The binder, a nanobody, covered the β-sheet face of the RRM domain of human heterogeneous nuclear ribonucleoprotein R, a patch of exposed phenylalanines bordered by loops rich in charged residues. Every structure and effect described here came from computational prediction, not measurement.

Target sequence: NRLFVGSIPKNKTKENILEEFSKVTEGLVDVILYHQPDDKKKNRGFCFLEYEDHKSAAQARRRLMSGKVKVWGNVVTVEWADP

Starting nanobody: EVQLVESGGGVVQPGRSLRLSCAASGFTFSHYMMHWVRQAPGKGLEWIGNIFFPSFREYNPSLKSLVTISRDDSTNTLYLQMNSLRAEDTAIYYCAREDLKNIYGIHIDYWGKGTLVTVSS

Residues are numbered sequentially along each chain, not by an antibody scheme. All substitutions were in the binder, and each mutant was made from and compared with the parent, the best design up to that point.

## Leu100 to Tyr

Leu100 in CDR3 lay against target Tyr34 and hydrogen-bonded to it through the binder's backbone. The tyrosine mutant ranked worse. It kept both interactions and also reached target Phe48, while binder Ser55 met target Thr77, so the contacts did not explain the decline.

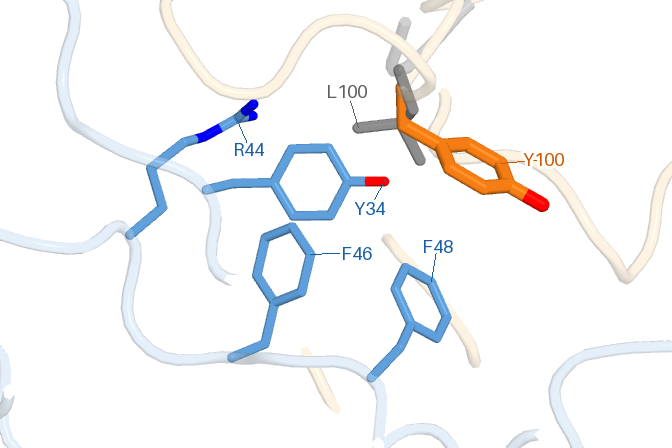
Leu100 to Tyr, with the old side chain in gray, the new one in orange, and target Tyr34, Arg44, Phe46 and Phe48 in blue. Only one of the repeated predictions is pictured each time, with dashes for its possible hydrogen bonds; the text follows the consensus of the predictions, so the two can differ.

## Asn102 to Arg

Asn102 in CDR3 only grazed target Tyr34. With arginine there, the design ranked about level with the parent. The new side chain was just as peripheral, and added contacts from binder Ile103 to target Leu33 and His35 brought no evident benefit.

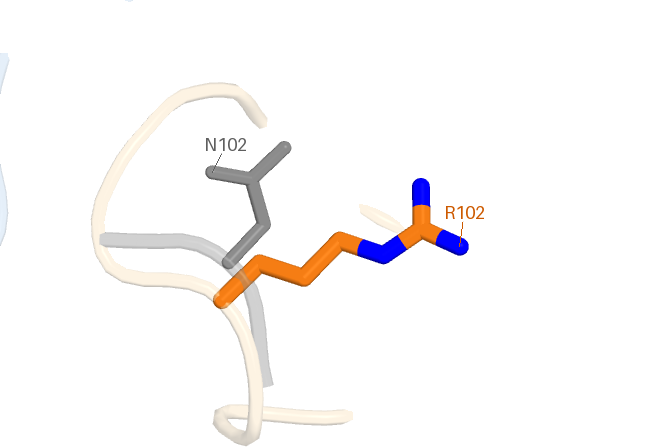
Asn102 to Arg, with no target residue near enough to draw.

## His31 to Tyr and Ile103 to Ser

His31 in CDR1 brushed target Asp82 and Pro83, while Ile103 in CDR3 rested on target Tyr34 and paired its backbone with that of His35. The double mutant underperformed in silico. Tyr31 settled against Asp82, and Ser103 kept the backbone bond but lost Tyr34. Giving up that nonpolar contact may have been the cost, although neither substitution was tested alone.

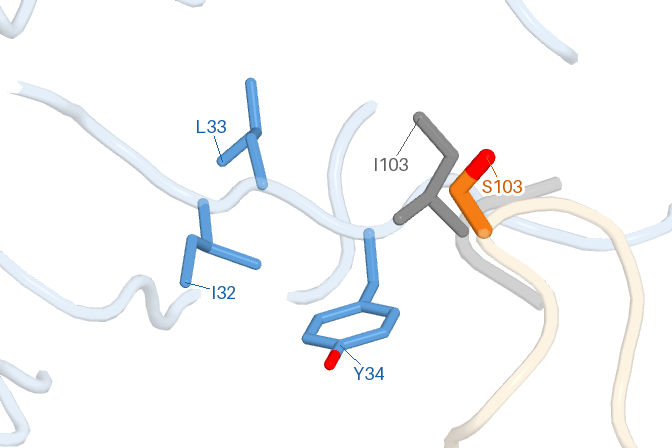
Ile103 to Ser, beside target Ile32, Leu33 and Tyr34.

## Met33 to Asp

Met33 in CDR1 leaned on target Phe46. The aspartate mutant was expected to be a much weaker binder, and it could not be placed reliably on the target. Burying a short, charged side chain beside an aromatic ring was probably too costly, even with target Arg44 nearby.

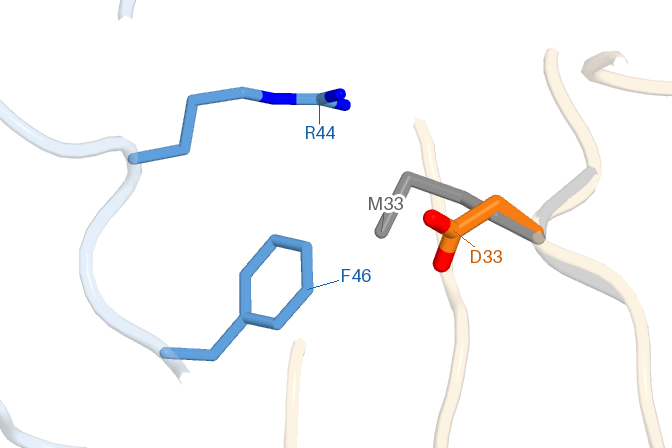
Met33 to Asp, overlaid on the parent's pose, with target Arg44 and Phe46.

## Asn102 to Met

Methionine replaced Asn102, which had only a glancing contact with target Tyr34. The ranking was essentially unchanged. Like arginine, methionine merely skimmed Tyr34, suggesting that this position lay too far out for its chemistry to matter much.

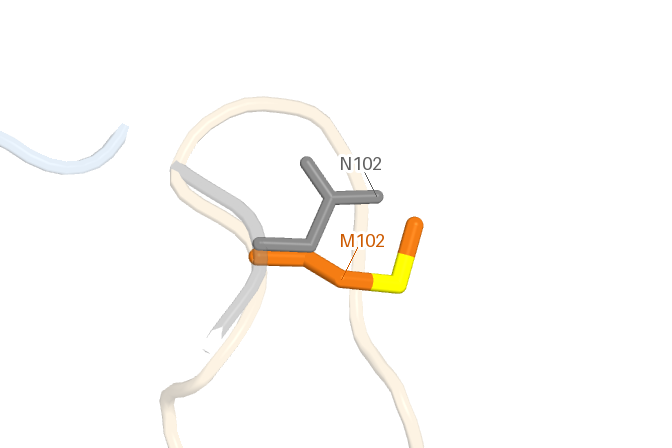
Asn102 to Met, with no target residue within drawing distance.

## Leu100 to Met

Leu100, which engaged target Tyr34 through both side chain and backbone, became methionine. This mutant performed on a par with the parent in silico and was not kept. Both interactions survived, and CDR2 gained contacts with target Phe48, Glu79 and Ala81. An aliphatic chain apparently fitted here more easily than the bulkier tyrosine.

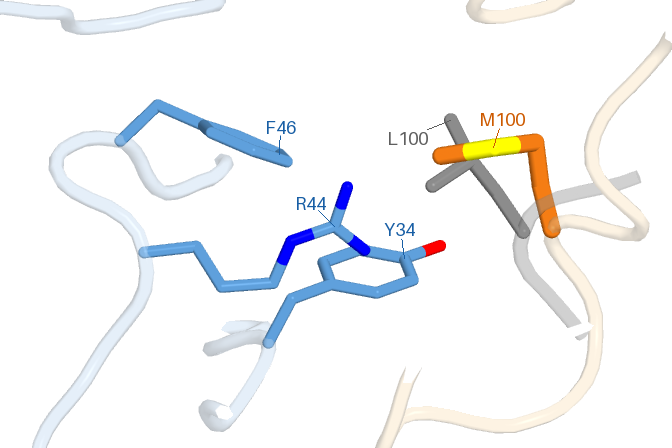
Leu100 to Met, with target Tyr34, Arg44 and Phe46.

## Pro54 to His

Pro54 in CDR2 had no consistent contact with the target. The histidine mutant outperformed the starting design in silico and became the parent. Its backbone hydrogen-bonded to target Glu79, while binder Phe53 gained target Phe48 and Ala81, and binder Ser55 gained target Thr77. Proline lacks a backbone NH, so replacing it probably supplied a donor for the carboxylate and let the loop settle closer.

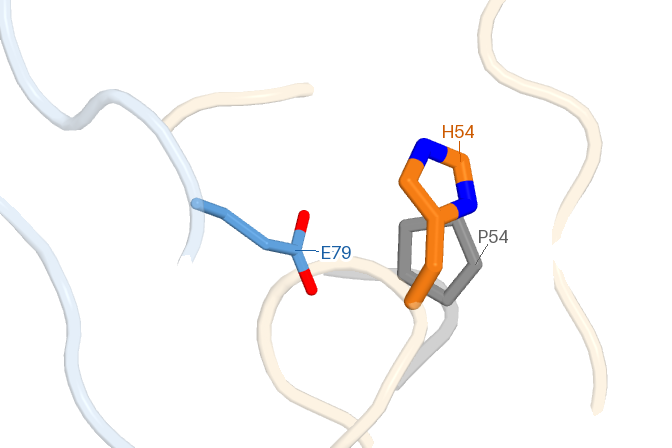
Pro54 to His, next to target Glu79.

## Phe53 to Tyr

Phe53 in CDR2 sat among target Phe4, Phe48, Glu79 and Ala81. Tyrosine ranked better and was carried forward with His54. The ring kept the same neighbors, and binder Phe56 additionally reached target Gly6. The hydroxyl may have suited the polar edge of the aromatic patch, though no new hydrogen bond appeared in this comparison.

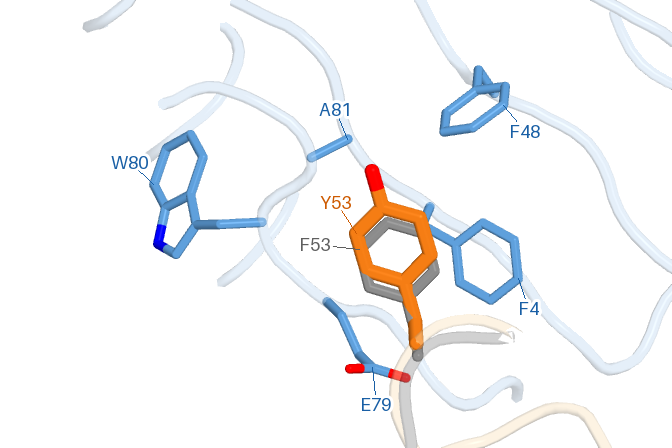
Phe53 to Tyr, among target Phe4, Phe48, Glu79, Trp80 and Ala81.

## Tyr53 to Met and Tyr104 to Asp

Tyr53 covered target Phe4, Phe48, Glu79 and Ala81, and Tyr104 in CDR3 lay along target His35 and Lys40. Together the substitutions were expected to give a weaker binder. Met53 lost Phe48, and binder Phe56 lost target Gly6, whereas Asp104 stayed against Lys40 and hydrogen-bonded to His35. Thinner coverage of the sheet was a plausible cause, but the two effects were not separated.

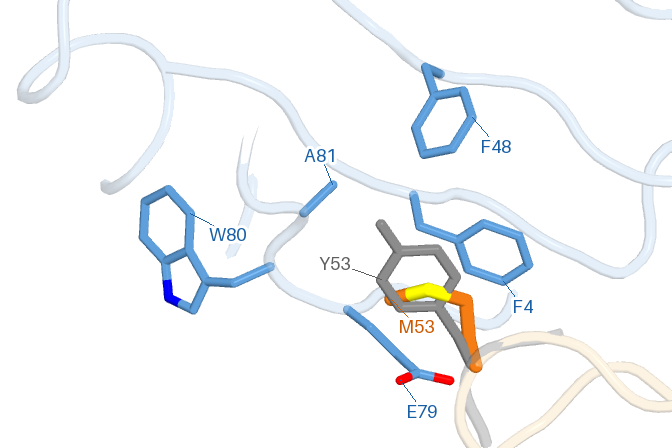
Tyr53 to Met, with target Phe4, Phe48, Glu79, Trp80 and Ala81.

## Tyr53 to Leu and Glu98 to Gln

This mutant altered the same Tyr53 along with Glu98, a CDR3 residue salt-bridged to target Arg44. It ranked far worse. Leu53 held only target Phe4 and Glu79, and Gln98 hardly reached Arg44, which paired with binder Glu58 instead. Binder Phe52 and Phe56 also shed contacts. Losing a ring and a charge together probably loosened the center of the interface.

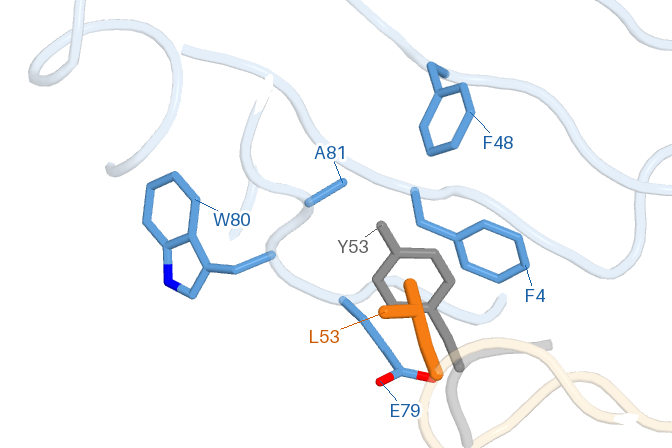
Tyr53 to Leu, facing target Phe4, Phe48, Glu79, Trp80 and Ala81.

## His54 to Lys and Phe56 to Met

In the parent, His54 touched target Glu79 and hydrogen-bonded to it through both backbone and side chain. Phe56, also in CDR2, nestled among target Phe4, Gly6, Arg44, Gly45 and Phe46. The mutant underperformed by a wide margin in silico. Lys54 lost the side-chain bond without forming a salt bridge, and Met56 retained only Phe4 and Phe46. Either loss could have contributed.

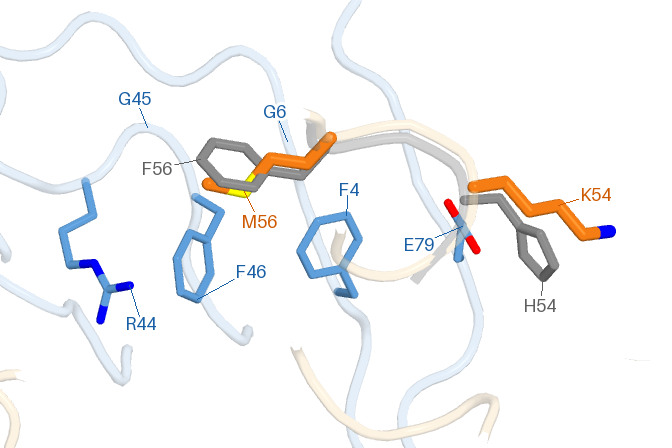
His54 to Lys and Phe56 to Met, with target Phe4, Gly6, Arg44, Gly45, Phe46 and Glu79.

## Phe52 to Val

Phe52 in CDR2 spanned target Phe4, Phe46 and Phe48. With valine in its place, the design was expected to be a far weaker binder. Val52 reached only Phe4, binder His54 lost a hydrogen bond to target Glu79, and binder Phe56 lost target Gly6 and Arg44. Valine, though hydrophobic, seemed too small to bridge the rings or support the surrounding loop.

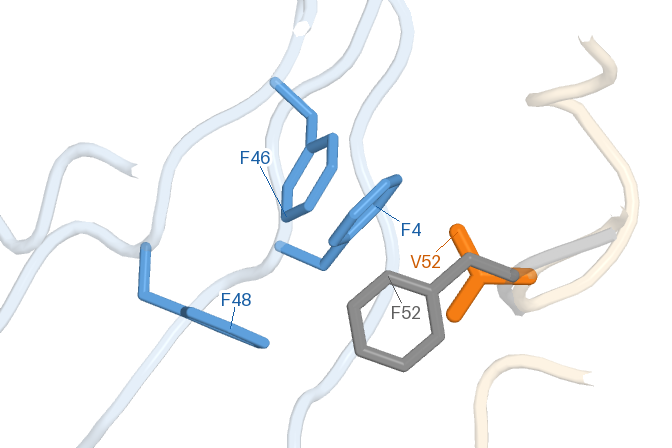
Phe52 to Val, opposite target Phe4, Phe46 and Phe48.

## Phe56 to Gln

Here Phe56 alone was replaced, in its niche of target Phe4, Gly6, Arg44, Gly45 and Phe46. Glutamine ranked much worse. It kept only the phenylalanines from that set, and new hydrogen bonds, its own to the backbone of target Ser7 and one from binder Ser55 to target Thr77, did not compensate. Glycines leave the backbone exposed, and a flat ring probably covered that surface better than a flexible polar chain.

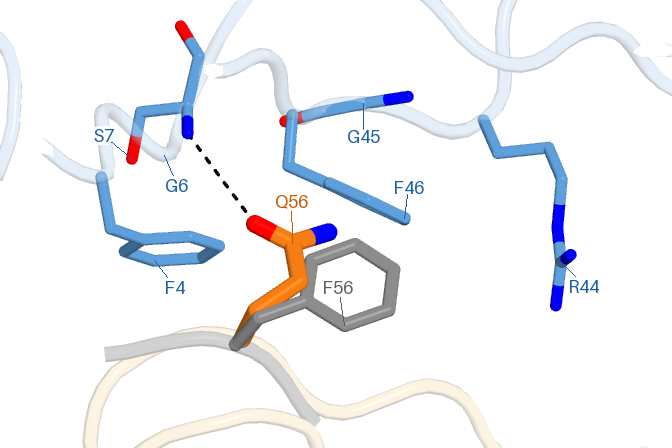
Phe56 to Gln, with target Phe4, Gly6, Ser7, Arg44, Gly45 and Phe46.

## Ser30 to Tyr and Gly105 to Val

Ser30 in CDR1 made no lasting contact, and Gly105 in CDR3 lightly brushed target Pro37 and Arg44. The mutant was expected to be a stronger binder, and both substitutions joined the parent. Tyr30 lay against target Pro83, Val105 had no steady partner, and binder Ile103 added contact with target His35. Aromatic rings pair well with proline, and valine may have stiffened CDR3, but neither could be credited alone.

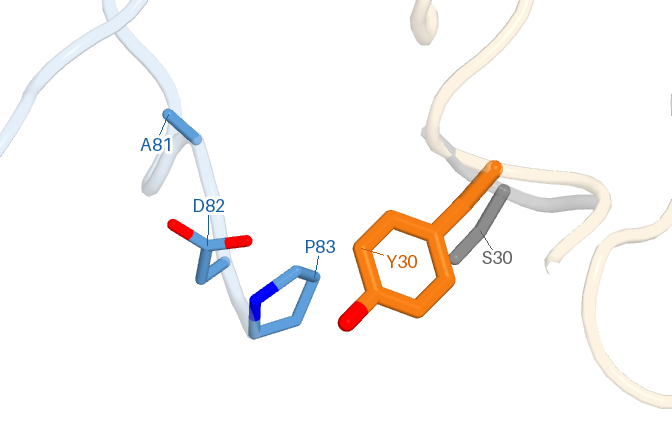
Ser30 to Tyr, near target Ala81, Asp82 and Pro83.

## Tyr53 to Met and Ile103 to Pro

Besides its earlier contacts, Tyr53 now hydrogen-bonded to the backbone of target Ala81. Ile103 touched target Tyr34 and His35 and shared a backbone bond with the latter. The pair of substitutions ranked worse. Met53 lost its hydrogen bond and its contact with target Glu79, while Pro103 kept Tyr34 and the backbone bond but otherwise withdrew from His35. Binder Met33 and Phe56 also lost contacts. These losses apparently outweighed new hydrogen bonds from binder Tyr30 to target Glu79 and Trp80.

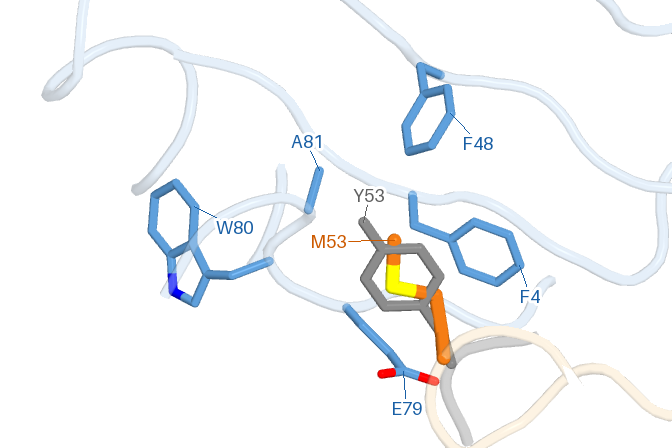
Tyr53 to Met, beside target Phe4, Phe48, Glu79, Trp80 and Ala81.

## Phe52 to Pro

Proline replaced Phe52, the ring bridging target Phe4, Phe46 and Phe48. In silico, the mutant underperformed severely, and no dependable binding pose emerged. As with valine, removing the ring was the likely problem, and proline may also have distorted CDR2.

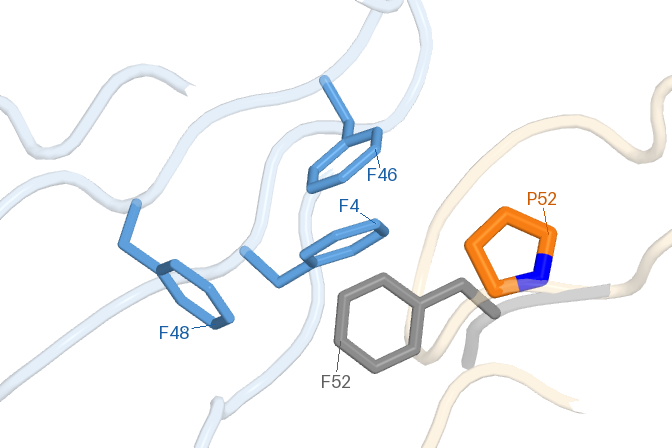
Phe52 to Pro, overlaid on the parent's pose, with target Phe4, Phe46 and Phe48.

## His31 to Arg and Tyr104 to Asp

In this parent, His31 hydrogen-bonded to target Asp82, and Tyr104 rested against target His35 and Lys40. The mutant ranked about the same and was not kept. Arg31 formed a salt bridge with Asp82, which binder Tyr30 also engaged. Asp104 hydrogen-bonded to His35 and kept Lys40, while binder Ile103 lost some contact with His35. Either both edge positions tolerated a complementary charge, or a gain offset a loss.

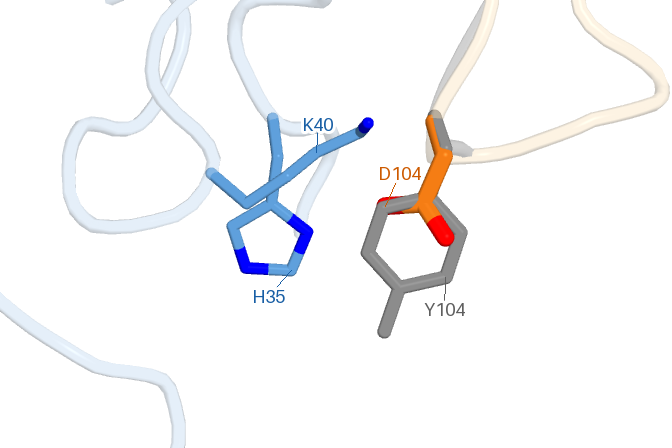
Tyr104 to Asp, with target His35 and Lys40.

## Ser55 to Arg

Ser55 in CDR2 hydrogen-bonded to target Glu79 through both its backbone and its hydroxyl. Arginine was expected to make a weaker binder. Only the backbone bond remained, no salt bridge formed, and binder Phe56 lost target Gly6. A short, well-placed donor seemed to serve Glu79 better than a long, positively charged chain.

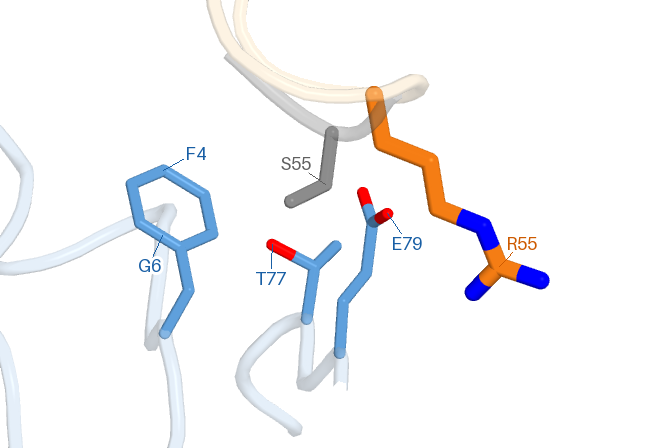
Ser55 to Arg, with target Phe4, Gly6, Thr77 and Glu79.

## Phe56 to Thr and Asn102 to Phe

Phe56 filled its niche between target Phe4, Gly6 and the Arg44 to Phe46 stretch, while Asn102 skirted target Tyr34. This mutant ranked far worse than the parent. Thr56 made only faint contacts, and Phe102 stayed peripheral. Binder Ser55 traded target Glu79 for Thr77, and binder Tyr30 traded target Pro83 for Glu79. The earlier single substitutions at both positions pointed to the missing Phe56 ring as the likelier cause.

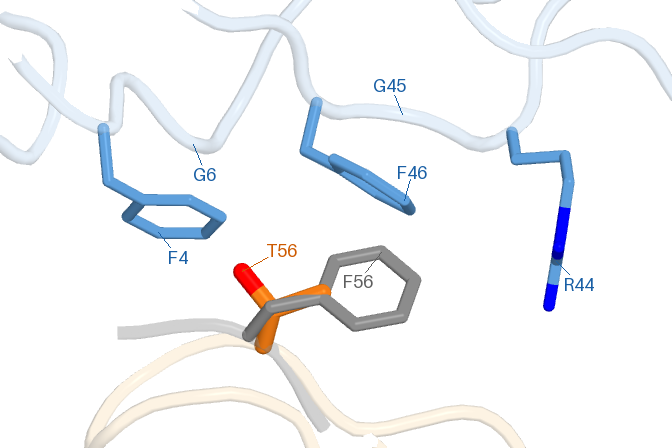
Phe56 to Thr, with target Phe4, Gly6, Arg44, Gly45 and Phe46.

## What the target wants from a binder

The best design carried Ser30 to Tyr, Phe53 to Tyr, Pro54 to His and Gly105 to Val. It ranked far better than the starting nanobody, and its interface was predicted with confidence.

Final nanobody: EVQLVESGGGVVQPGRSLRLSCAASGFTFYHYMMHWVRQAPGKGLEWIGNIFYHSFREYNPSLKSLVTISRDDSTNTLYLQMNSLRAEDTAIYYCAREDLKNIYVIHIDYWGKGTLVTVSS

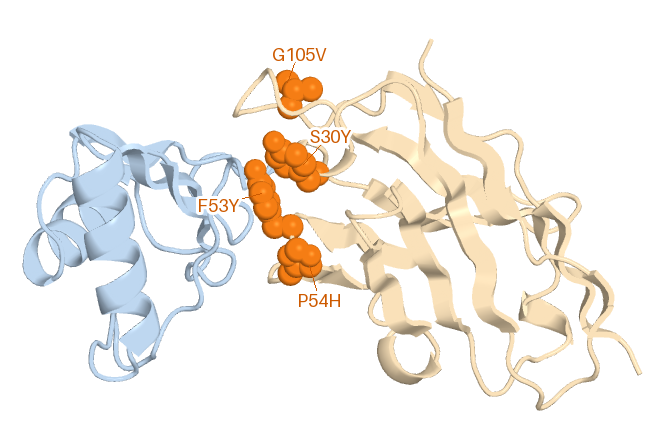
The final complex, with the target in pale blue, the binder in pale orange, and side chains that differ from the start as orange spheres.

Above all, the predictions favored aromatic rings at binder positions 52, 53 and 56, covering target Phe4, Phe46 and Phe48 with nonpolar Met33 alongside. Phenylalanine did best at 52 and 56, and tyrosine at 53. Next to this core they favored hydrogen-bond donors for target Glu79, with histidine over proline at 54 and serine over arginine at 55.

Around the rim, the favored design paired binder Glu58 and Glu98 with target Lys10 and Arg44, set aliphatic Leu100 and Ile103 against target Tyr34, placed Ile106 on target Pro37 and Arg44, and laid Tyr30 on target Pro83. Binder position 102 appeared permissive, and 31 and 104 accepted charges when changed together. The predictions argued against aspartate at 33, tyrosine at 100 and the removal of any of the core rings, even when the mutant gained hydrogen bonds in return.